# Reading a nanobody interface on a DUF4105 protein

A phenylalanine sits in a loop of the target, just after a serine and a glutamine, offering an aromatic ring beside polar neighbors. The target is a DUF4105 domain-containing protein from Pseudomonadota, possibly just one domain of it, and the binder is a nanobody. All structures and binding changes here come from computer predictions, with nothing measured at the bench.

Target sequence: MMLKRLLLTFLIAPMMLWANAAHASVTITFYSHELGSQFPHAFATLKGKVDSTGESVDTNVGFTATSTGPSILFGWVQGEISHAKPKYIASSNPHFTYELTDAEYRAVMAVTEKWRNKKQKSYNLNTANCVHFIAEVATAAGLRINSKSKFFKKPTSFLKEVTTLSRERLASGRILFKG

Starting nanobody: QVQLVESGGGPVEAGGSLRLSCAASGRTSSPLFMAWFRQAPGKEREFLSVLNLLSGKPSIADSVKGRFTMSRDPAKITVYLQMNGLKPEDTAVYYCAAIKRISPLLVDDDEDYDDWGQGTQVTVSS

A model of the two together, with the target as the first chain:
Amino acid sequence: MMLKRLLLTFLIAPMMLWANAAHASVTITFYSHELGSQFPHAFATLKGKVDSTGESVDTNVGFTATSTGPSILFGWVQGEISHAKPKYIASSNPHFTYELTDAEYRAVMAVTEKWRNKKQKSYNLNTANCVHFIAEVATAAGLRINSKSKFFKKPTSFLKEVTTLSRERLASGRILFKG
Amino acid sequence: QVQLVESGGGPVEAGGSLRLSCAASGRTSSPLFMAWFRQAPGKEREFLSVLNLLSGKPSIADSVKGRFTMSRDPAKITVYLQMNGLKPEDTAVYYCAAIKRISPLLVDDDEDYDDWGQGTQVTVSS
């Protein structure tokens, strides 16, 4: 009796762990970072393997301004795709992890390349900031966003809103982690 | 790039005071953050303070809180470190640094700073 329950428990646990590792789909995790006097930030990590090609993915993407000083408050400045260091990610607030199809992964990377290839002065605090980039990434992943959100300067609030709007899809079998 | 020049270092007796200055120059806009670090011989570089140049609000490391204060000249891109109650363990090279990006970065992590001054020596005798 006890041995049969232990076997069932061990079989379920290994299957879940092996399914995640053996599947090796690309997963996306959305983060916010709103600490101290620093500029608030929203970004995402992408980890796993592309199902169709076996390509390994371990990266993160966000959109930030490279110019400093008062001009960032009043207009367009140079923007860039950014990569957070491990220490920055470790101090960030994770919202959820979501399993991507290959098509969704390619769409996310297409959005990333679109923003990378924008002409000079591609960052605007009001219309083209890190949250606008993440909103397009979330849309490419098949998640729901509010295009009229009041949170386009509030990364944590925006990602909580995405979580709420996408609840049905996040409650499916595709959610690997909720923050 | 922002060019940074520190000044105001030198010898001082224990209990004394110094004011370090860092002038930012070049043809570019002002940085968003300017910070002070120090490095004693054989030790890792230590964060001391950072100033948000938009808000004017400083953050001071706990190790020097109450003794060190950071401020700026609102008329130019110059920041100051006022150091009071100096101790022999404050002996170090003091560096000014500025940030090239606004995110993702940690303002107390020296690896996130792109522009650095040459440093100024502070030597506190007993």

Residues are numbered sequentially along each chain, without an antibody numbering scheme. Each variant is built on the best design so far, called the current lead, and every swap is in the nanobody, whose binding loops are CDR1, CDR2 and CDR3.

## CDR3 and the neighboring CDR1

What happens with L32F in CDR1 and L105E in CDR3? The variant is predicted to bind far more weakly. In the current lead, Leu32 rests on the target's Thr68, and the backbone of Leu105 hydrogen-bonds to the target's Gln38. The variant has no reliable modelled pose, so contacts cannot tell us whether the ring or the new charge is responsible.

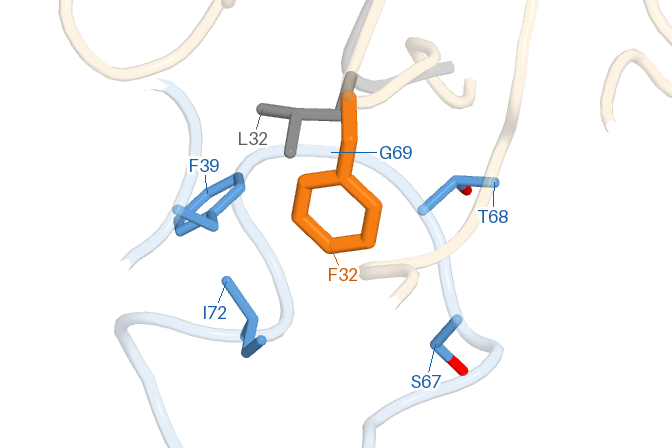
L32F near the target's Phe39, Ser67, Thr68 and Ile72, with the old side chain gray, the new one orange and target residues blue. Dashes in these pictures mark polar contacts in a single prediction; only those that persist from model to model count as bonds in the text.

How does CDR3 take P104V with L106Q? The pair is expected to reduce affinity sharply, and the binder's position becomes uncertain. Pro104 originally nestles against the target's His41, Ser82, Ala84 and Tyr88, while Leu106 lies against its Lys87 and Tyr88. Losing proline's backbone constraint could matter, as could putting a polar amide on a hydrophobic contact.

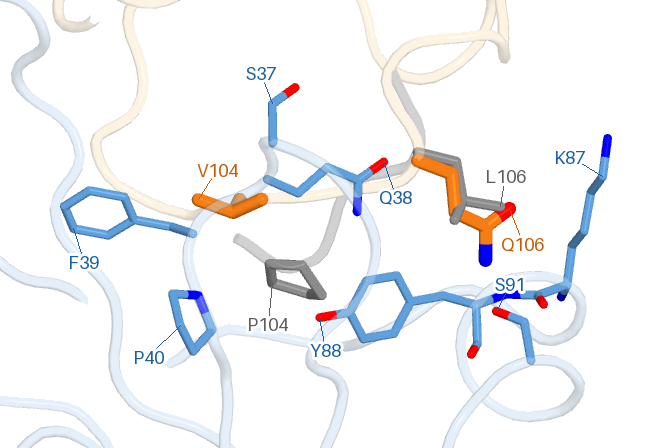
P104V and L106Q, laid onto the earlier design's pose, near the target's Phe39, Lys87 and Tyr88.

What about P104H with V107Q? Much weaker binding is predicted, with no dependable pose. Histidine brings a larger, polar ring to the proline's site. Glutamine replaces Val107, which both leans on the target's Gln38 and hydrogen-bonds to it through the backbone. Either swap might unsettle the loop.

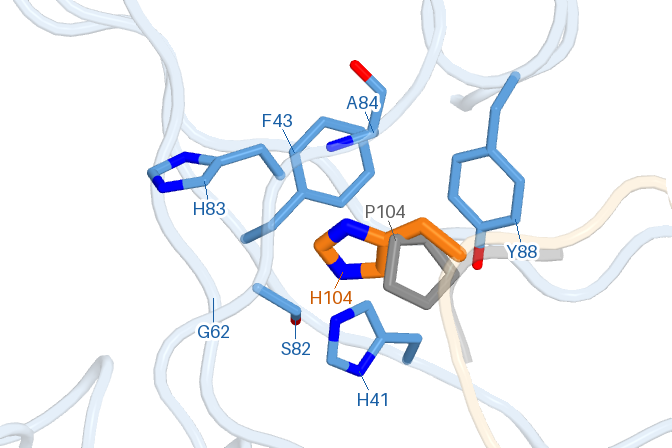
P104H among the target's His41, Ser82, Ala84 and Tyr88.

Do P31D in CDR1 and D109G in CDR3 make a difference? They are expected to reduce affinity greatly. Pro31 only grazes the target's Thr68 and Gly69, and Asp109 only grazes its Lys87, so contacts explain little, and the variant cannot be placed with confidence. Removing a proline and adding a glycine may loosen both loops.

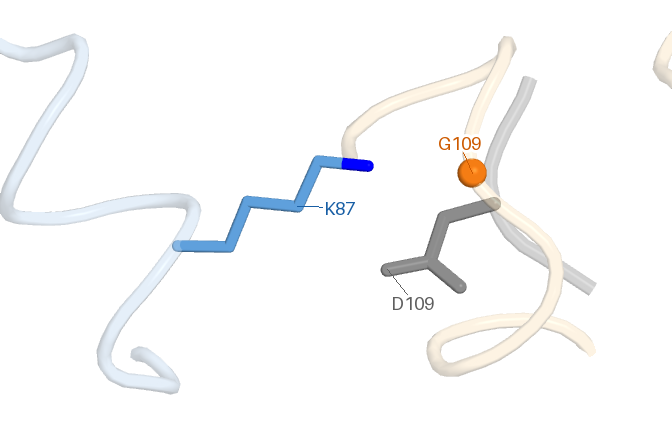
D109G beside the target's Lys87.

Can adjacent CDR3 positions take S103I and P104D? This variant is predicted to bind much more weakly and finds no convincing pose. In the current lead, Ser103 fits against the target's His41 and forms hydrogen bonds with the Phe39 backbone and, through its own backbone, with Thr64. Isoleucine may crowd that spot, while aspartate puts a charge where proline packed.

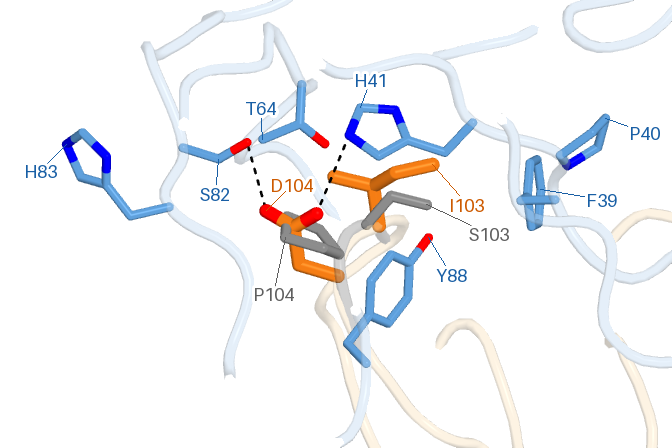
S103I and P104D near the target's Phe39, His41, Thr64 and Tyr88.

What does L106Y do alone? Predicted affinity falls steeply. Leucine's contacts with the target's Lys87 and Tyr88 give way to an uncertain pose. This time the effect belongs to one swap, and a plausible reading is that this helical patch suits a branched aliphatic side chain better than a long, flat ring with a hydroxyl.

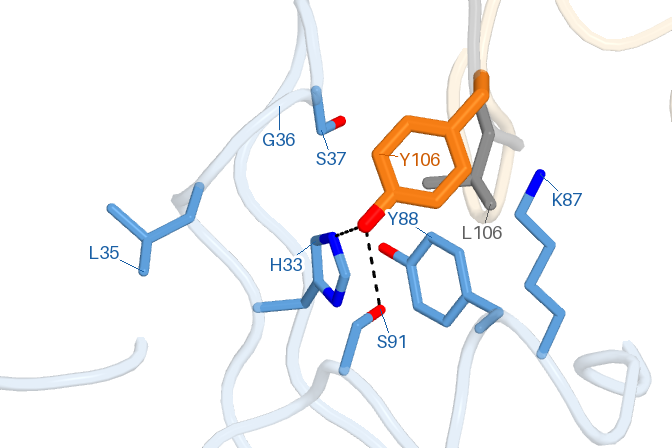
L106Y near the target's Leu35, Lys87, Tyr88 and Ser91.

## Across the three binding loops

How do L32R and V107I fare? Together they are expected to reduce affinity severely. Arg32 merely brushes the target's Phe39, Ser67, Thr68 and Ile72, giving up leucine's firm contact with Thr68. Ile107 meets the target's Gly36 and loses valine's packing and backbone hydrogen bond at Gln38. A charge may suit the first patch poorly, but both positions lose contacts.

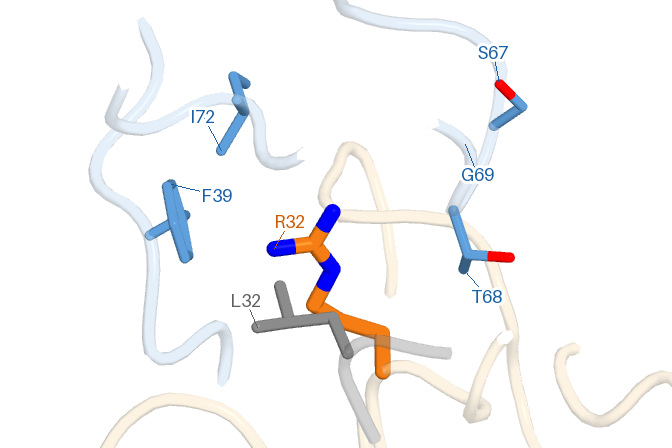
L32R beside the target's Phe39, Ser67, Thr68 and Ile72.

What if N52Q in CDR2 accompanies P104L? The prediction is for far weaker binding. Asn52 hydrogen-bonds to the backbone of the target's Ser37, whereas the longer Gln52 just skims Gln38. Leu104 keeps proline's packing partners, but the binder's Ser103 trades packing on His41 for packing on Thr64. Backbone hydrogen bonds from Ser103 to the target's Thr64 and from Ser30 to its Thr68 disappear. Keeping the same neighbors at one position does not guarantee that nearby contacts survive.

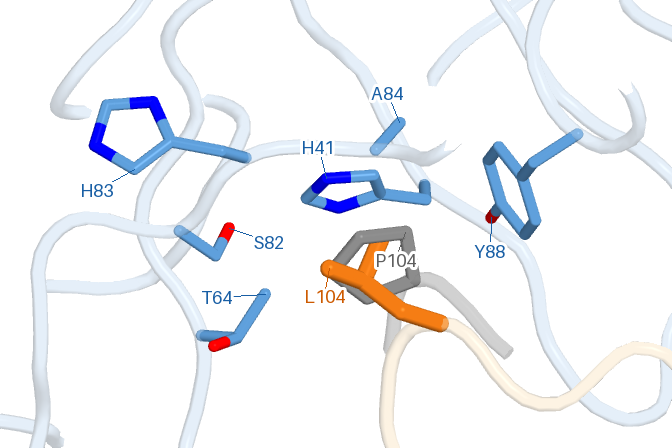
P104L among the target's His41, Ser82, Ala84 and Tyr88.

And if two CDR3 acids change, through D109S and D112S? A large drop in affinity is expected, with no trustworthy pose. Asp112 forms a salt bridge with the target's Lys85 in the current lead, and Asp109 lies near its Lys87. Neutral serines cannot balance those positive charges, which probably contributes.

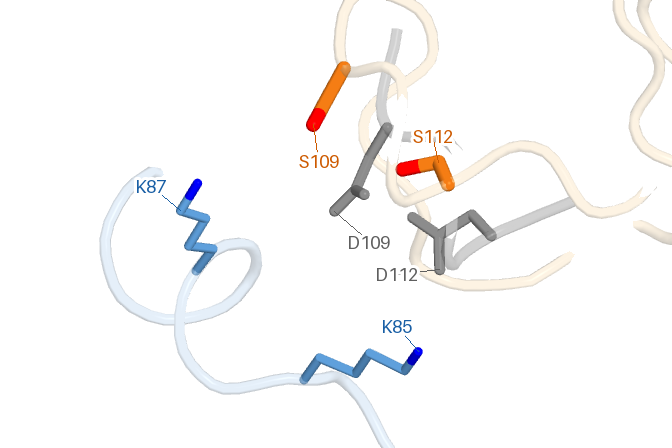
D109S and D112S opposite the target's Lys85 and Lys87.

What comes of pairing L32F with L105I? This variant is predicted to bind more tightly and becomes the current lead. Where leucine rested on the target's Thr68, Phe32 packs against Ser67 and Ile72. Ile105 touches the target's Gln38 and Tyr88 only lightly, without leucine's backbone hydrogen bond. The binder's Leu54 shifts from Pro70 to Ile72, which its Ile102 leaves. Since the first variant also carried Phe32, the difference between the two lies at 105, where isoleucine is strongly favored over glutamate.

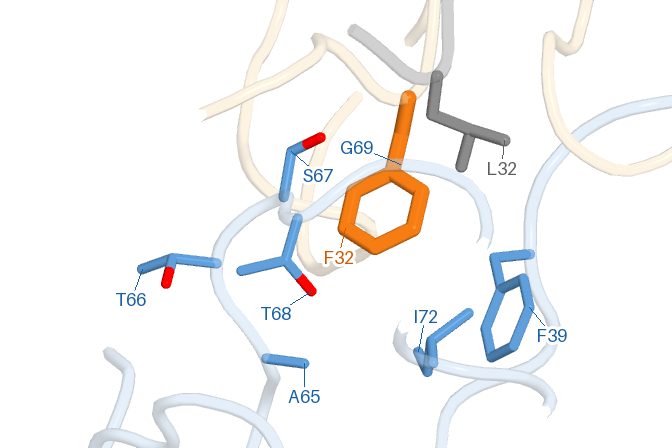
L32F near the target's Phe39, Ser67, Thr68 and Ile72.

What follows from F33Y in CDR1 and S103A in CDR3? The pair is expected to enhance affinity, and both swaps join the current lead. The binder's Phe33 made only glancing contact, but Tyr33 packs on the target's Gln38 and hydrogen-bonds to the Phe39 backbone, a use for its added hydroxyl. Ala103 gives up serine's side-chain hydrogen bonds, by now to His41 and Thr64, yet keeps the His41 packing and the backbone bond to Thr64.

CDR2 engages further too: Leu54 reaches the target's Phe39, Lys57 rests on its Ser37, and Ser59 hydrogen-bonds to that same serine. The gain cannot be assigned to either swap alone.

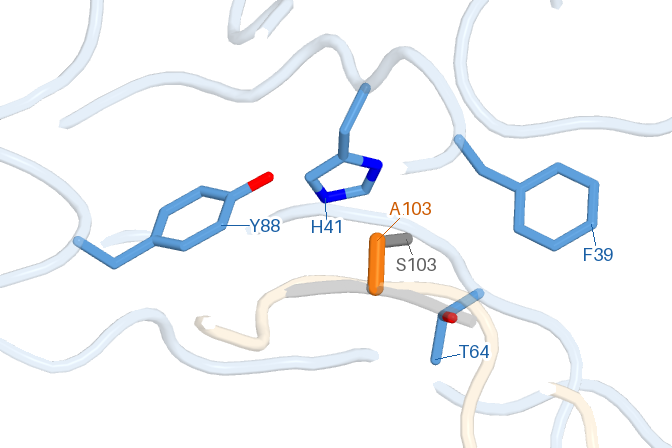
S103A beside the target's Phe39, His41, Thr64 and Tyr88.

## CDR2 and the target's Ser37

Does N52I matter by itself? Predicted affinity is essentially unchanged, and the current lead keeps Asn52. Isoleucine cannot make asparagine's hydrogen bond to the target's Ser37 backbone, and the binder's Ser30 and Phe32 lose contacts around Thr68 and Ile72. New packing, by Leu54 on the target's Gly69 and Pro70 and by Lys100 on its Thr66, may compensate. The Asn52 bond appears dispensable here.

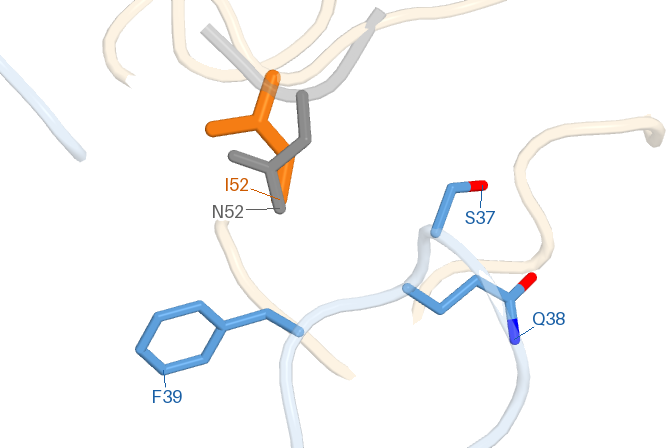
N52I near the target's Ser37, Gln38 and Phe39.

What is the effect of K57Q with V107H? Binding is predicted to weaken. Gln57 scarcely reaches the target's Ser37, where lysine's long chain had rested, and His107 retains packing on Gln38 without valine's backbone hydrogen bond. Although Pro104 gains contact with the target's His41, the binder's Tyr33, Asn52 and Leu54 each lose an interaction along the Ser37 to Phe39 stretch, suggesting a looser grip on that loop.

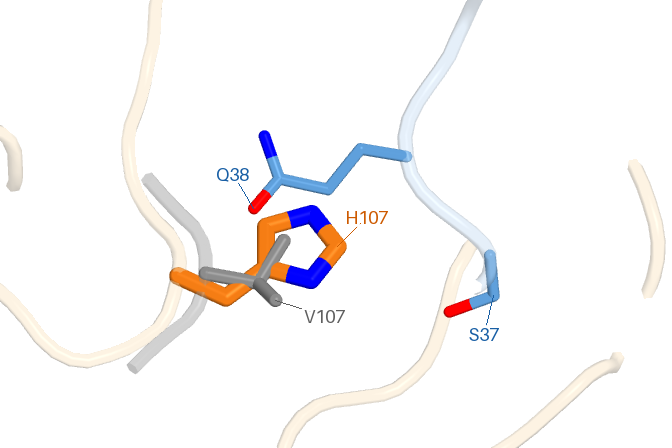
V107H beside the target's Ser37 and Gln38.

How does S59Y play out? It is expected to reduce affinity. Serine's hydrogen bond to the target's Ser37 dwindles to a faint touch from tyrosine, and the binder's Lys57 loses its packing there too. Both side chains carry a hydroxyl, but tyrosine probably holds it too far out for this partner.

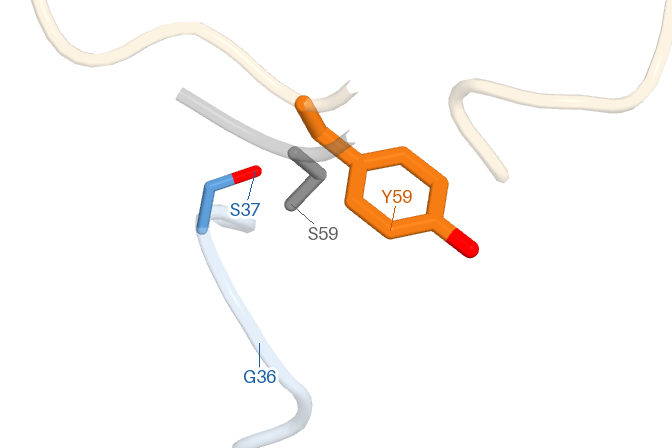
S59Y near the target's Gly36 and Ser37.

Where do P58Y in CDR2 and R101V in CDR3 take the design? The variant is predicted to bind more weakly. Pro58 had only slight contact with the target's Ser37, and Tyr58 has none that persists. Val101 keeps arginine's contact with the target's Thr66 and adds Thr64, while Ile102 regains Ile72. However, the binder's Ser30 loses its hydrogen bond to Thr68, and Phe32 slips off Thr68 and Ile72, which may outweigh those additions.

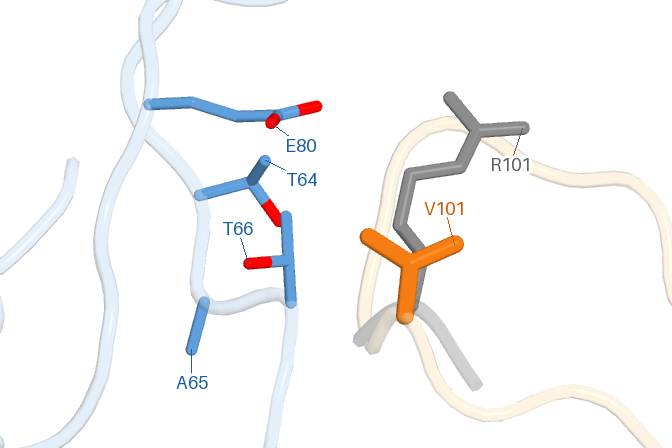
R101V near the target's Thr64, Ala65 and Thr66.

## Around the target's Phe39

What does I102M bring to CDR3? The swap is expected to enhance affinity and is carried into the current lead. Isoleucine packed on the target's Phe39, Thr64 and Ala65. Methionine exchanges Thr64 for Tyr123 while preserving the backbone-to-backbone hydrogen bond with Ala65. Its flexible, unbranched chain plausibly fits between the aromatic rings more comfortably.

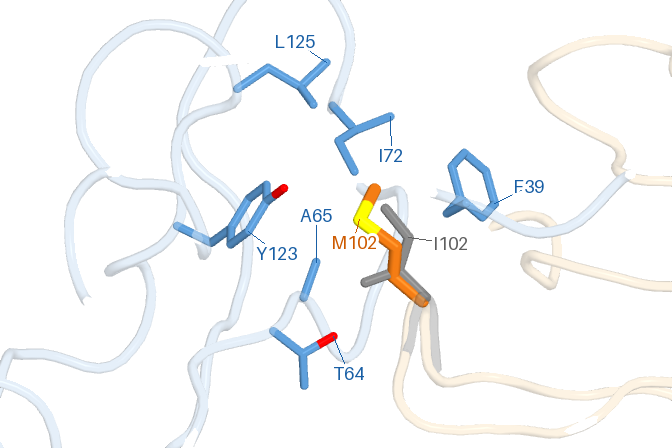
I102M among the target's Phe39, Thr64, Ala65 and Tyr123.

What if F32L and M102I restore two starting residues? Much weaker binding is predicted. In the current lead, Phe32 spans the target's Phe39, Ala65 through Thr68, and Ile72, but Leu32 holds only Thr68. Ile102 touches Phe39, Ile72 and Tyr123 yet lacks the backbone bond to Ala65, and the binder's Tyr33 and Asn52 stop packing on Phe39. The drop looks larger than the earlier gain from methionine, suggesting that the ring at 32 matters too.

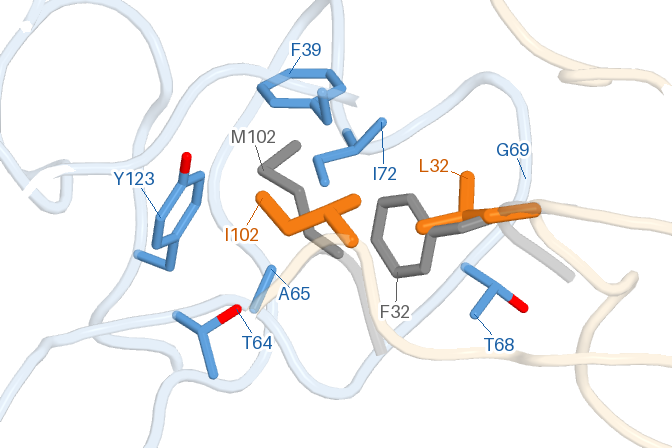
M102I and F32L near the target's Phe39, Ala65, Thr68, Ile72 and Tyr123.

How does F32L behave alongside N52S? This pair is expected to reduce affinity greatly, so the current lead stands. Leu32 keeps only the target's Phe39 from phenylalanine's broad footprint. Ser52 lacks asparagine's hydrogen bond to Ser37 and hardly reaches Phe39. The binder's Ser59 also loses its bond to Ser37, though Met102 picks up Ile72. Position 52 tolerated isoleucine earlier, making the lost ring the likelier cause, although serine is never tested alone.

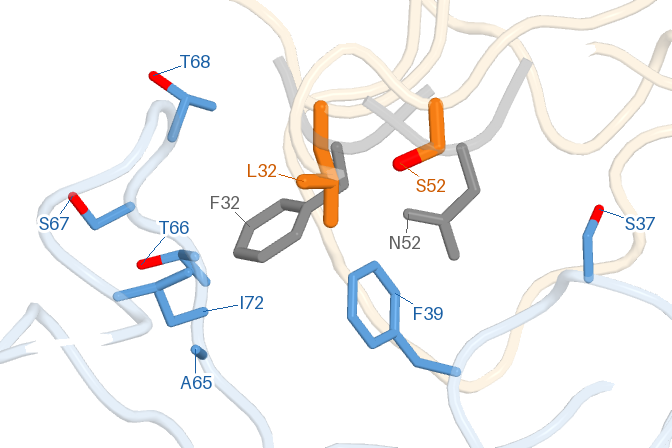
F32L and N52S near the target's Ser37, Phe39, Thr68 and Ile72.

## What the target asks of a binder

The best design overall carries L32F, F33Y, I102M, S103A and L105I. It is predicted to bind far more tightly than the starting nanobody, with a confidently modelled interface.

Final nanobody: QVQLVESGGGPVEAGGSLRLSCAASGRTSSPFYMAWFRQAPGKEREFLSVLNLLSGKPSIADSVKGRFTMSRDPAKITVYLQMNGLKPEDTAVYYCAAIKRMAPILVDDDEDYDDWGQGTQVTVSS

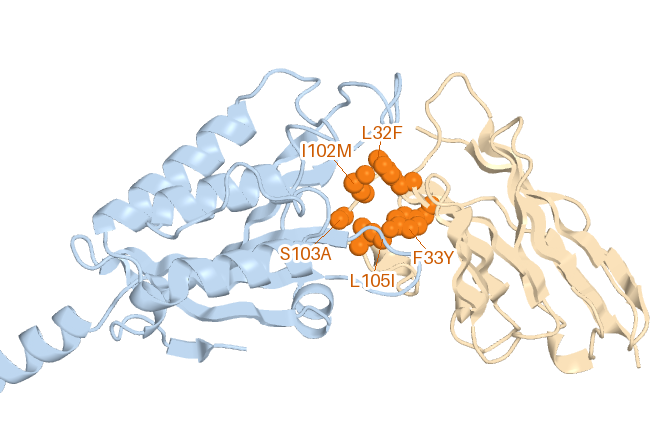
The final complex, with the target pale blue, the binder pale orange and side chains that differ from the start as orange spheres.

The predictions favor surrounding the target's Phe39, using a broad aromatic ring at binder position 32, a flexible methionine at 102 and a tyrosine at 33 that can also bond to the target's backbone. Along the target's Ser37 and Gln38, they favor a short hydrogen-bonding serine at 59, with Lys57 and Val107 retained. Position 52 has some latitude.

In CDR3, the favored pattern is a small residue at 103, proline at 104 and aliphatic side chains at 105 and 106, with Pro104 and Leu106 against the target's Tyr88. Asp109 and Asp112 end up in salt bridges with the target's Lys87 and Lys85, so acids suit those positions.

The clearest things to avoid are tyrosine at 59 or 106 and glutamate at 105. Replacing Pro104, removing the acids or returning to leucine at 32 also accompanies much weaker predicted binding, though that evidence comes from paired swaps.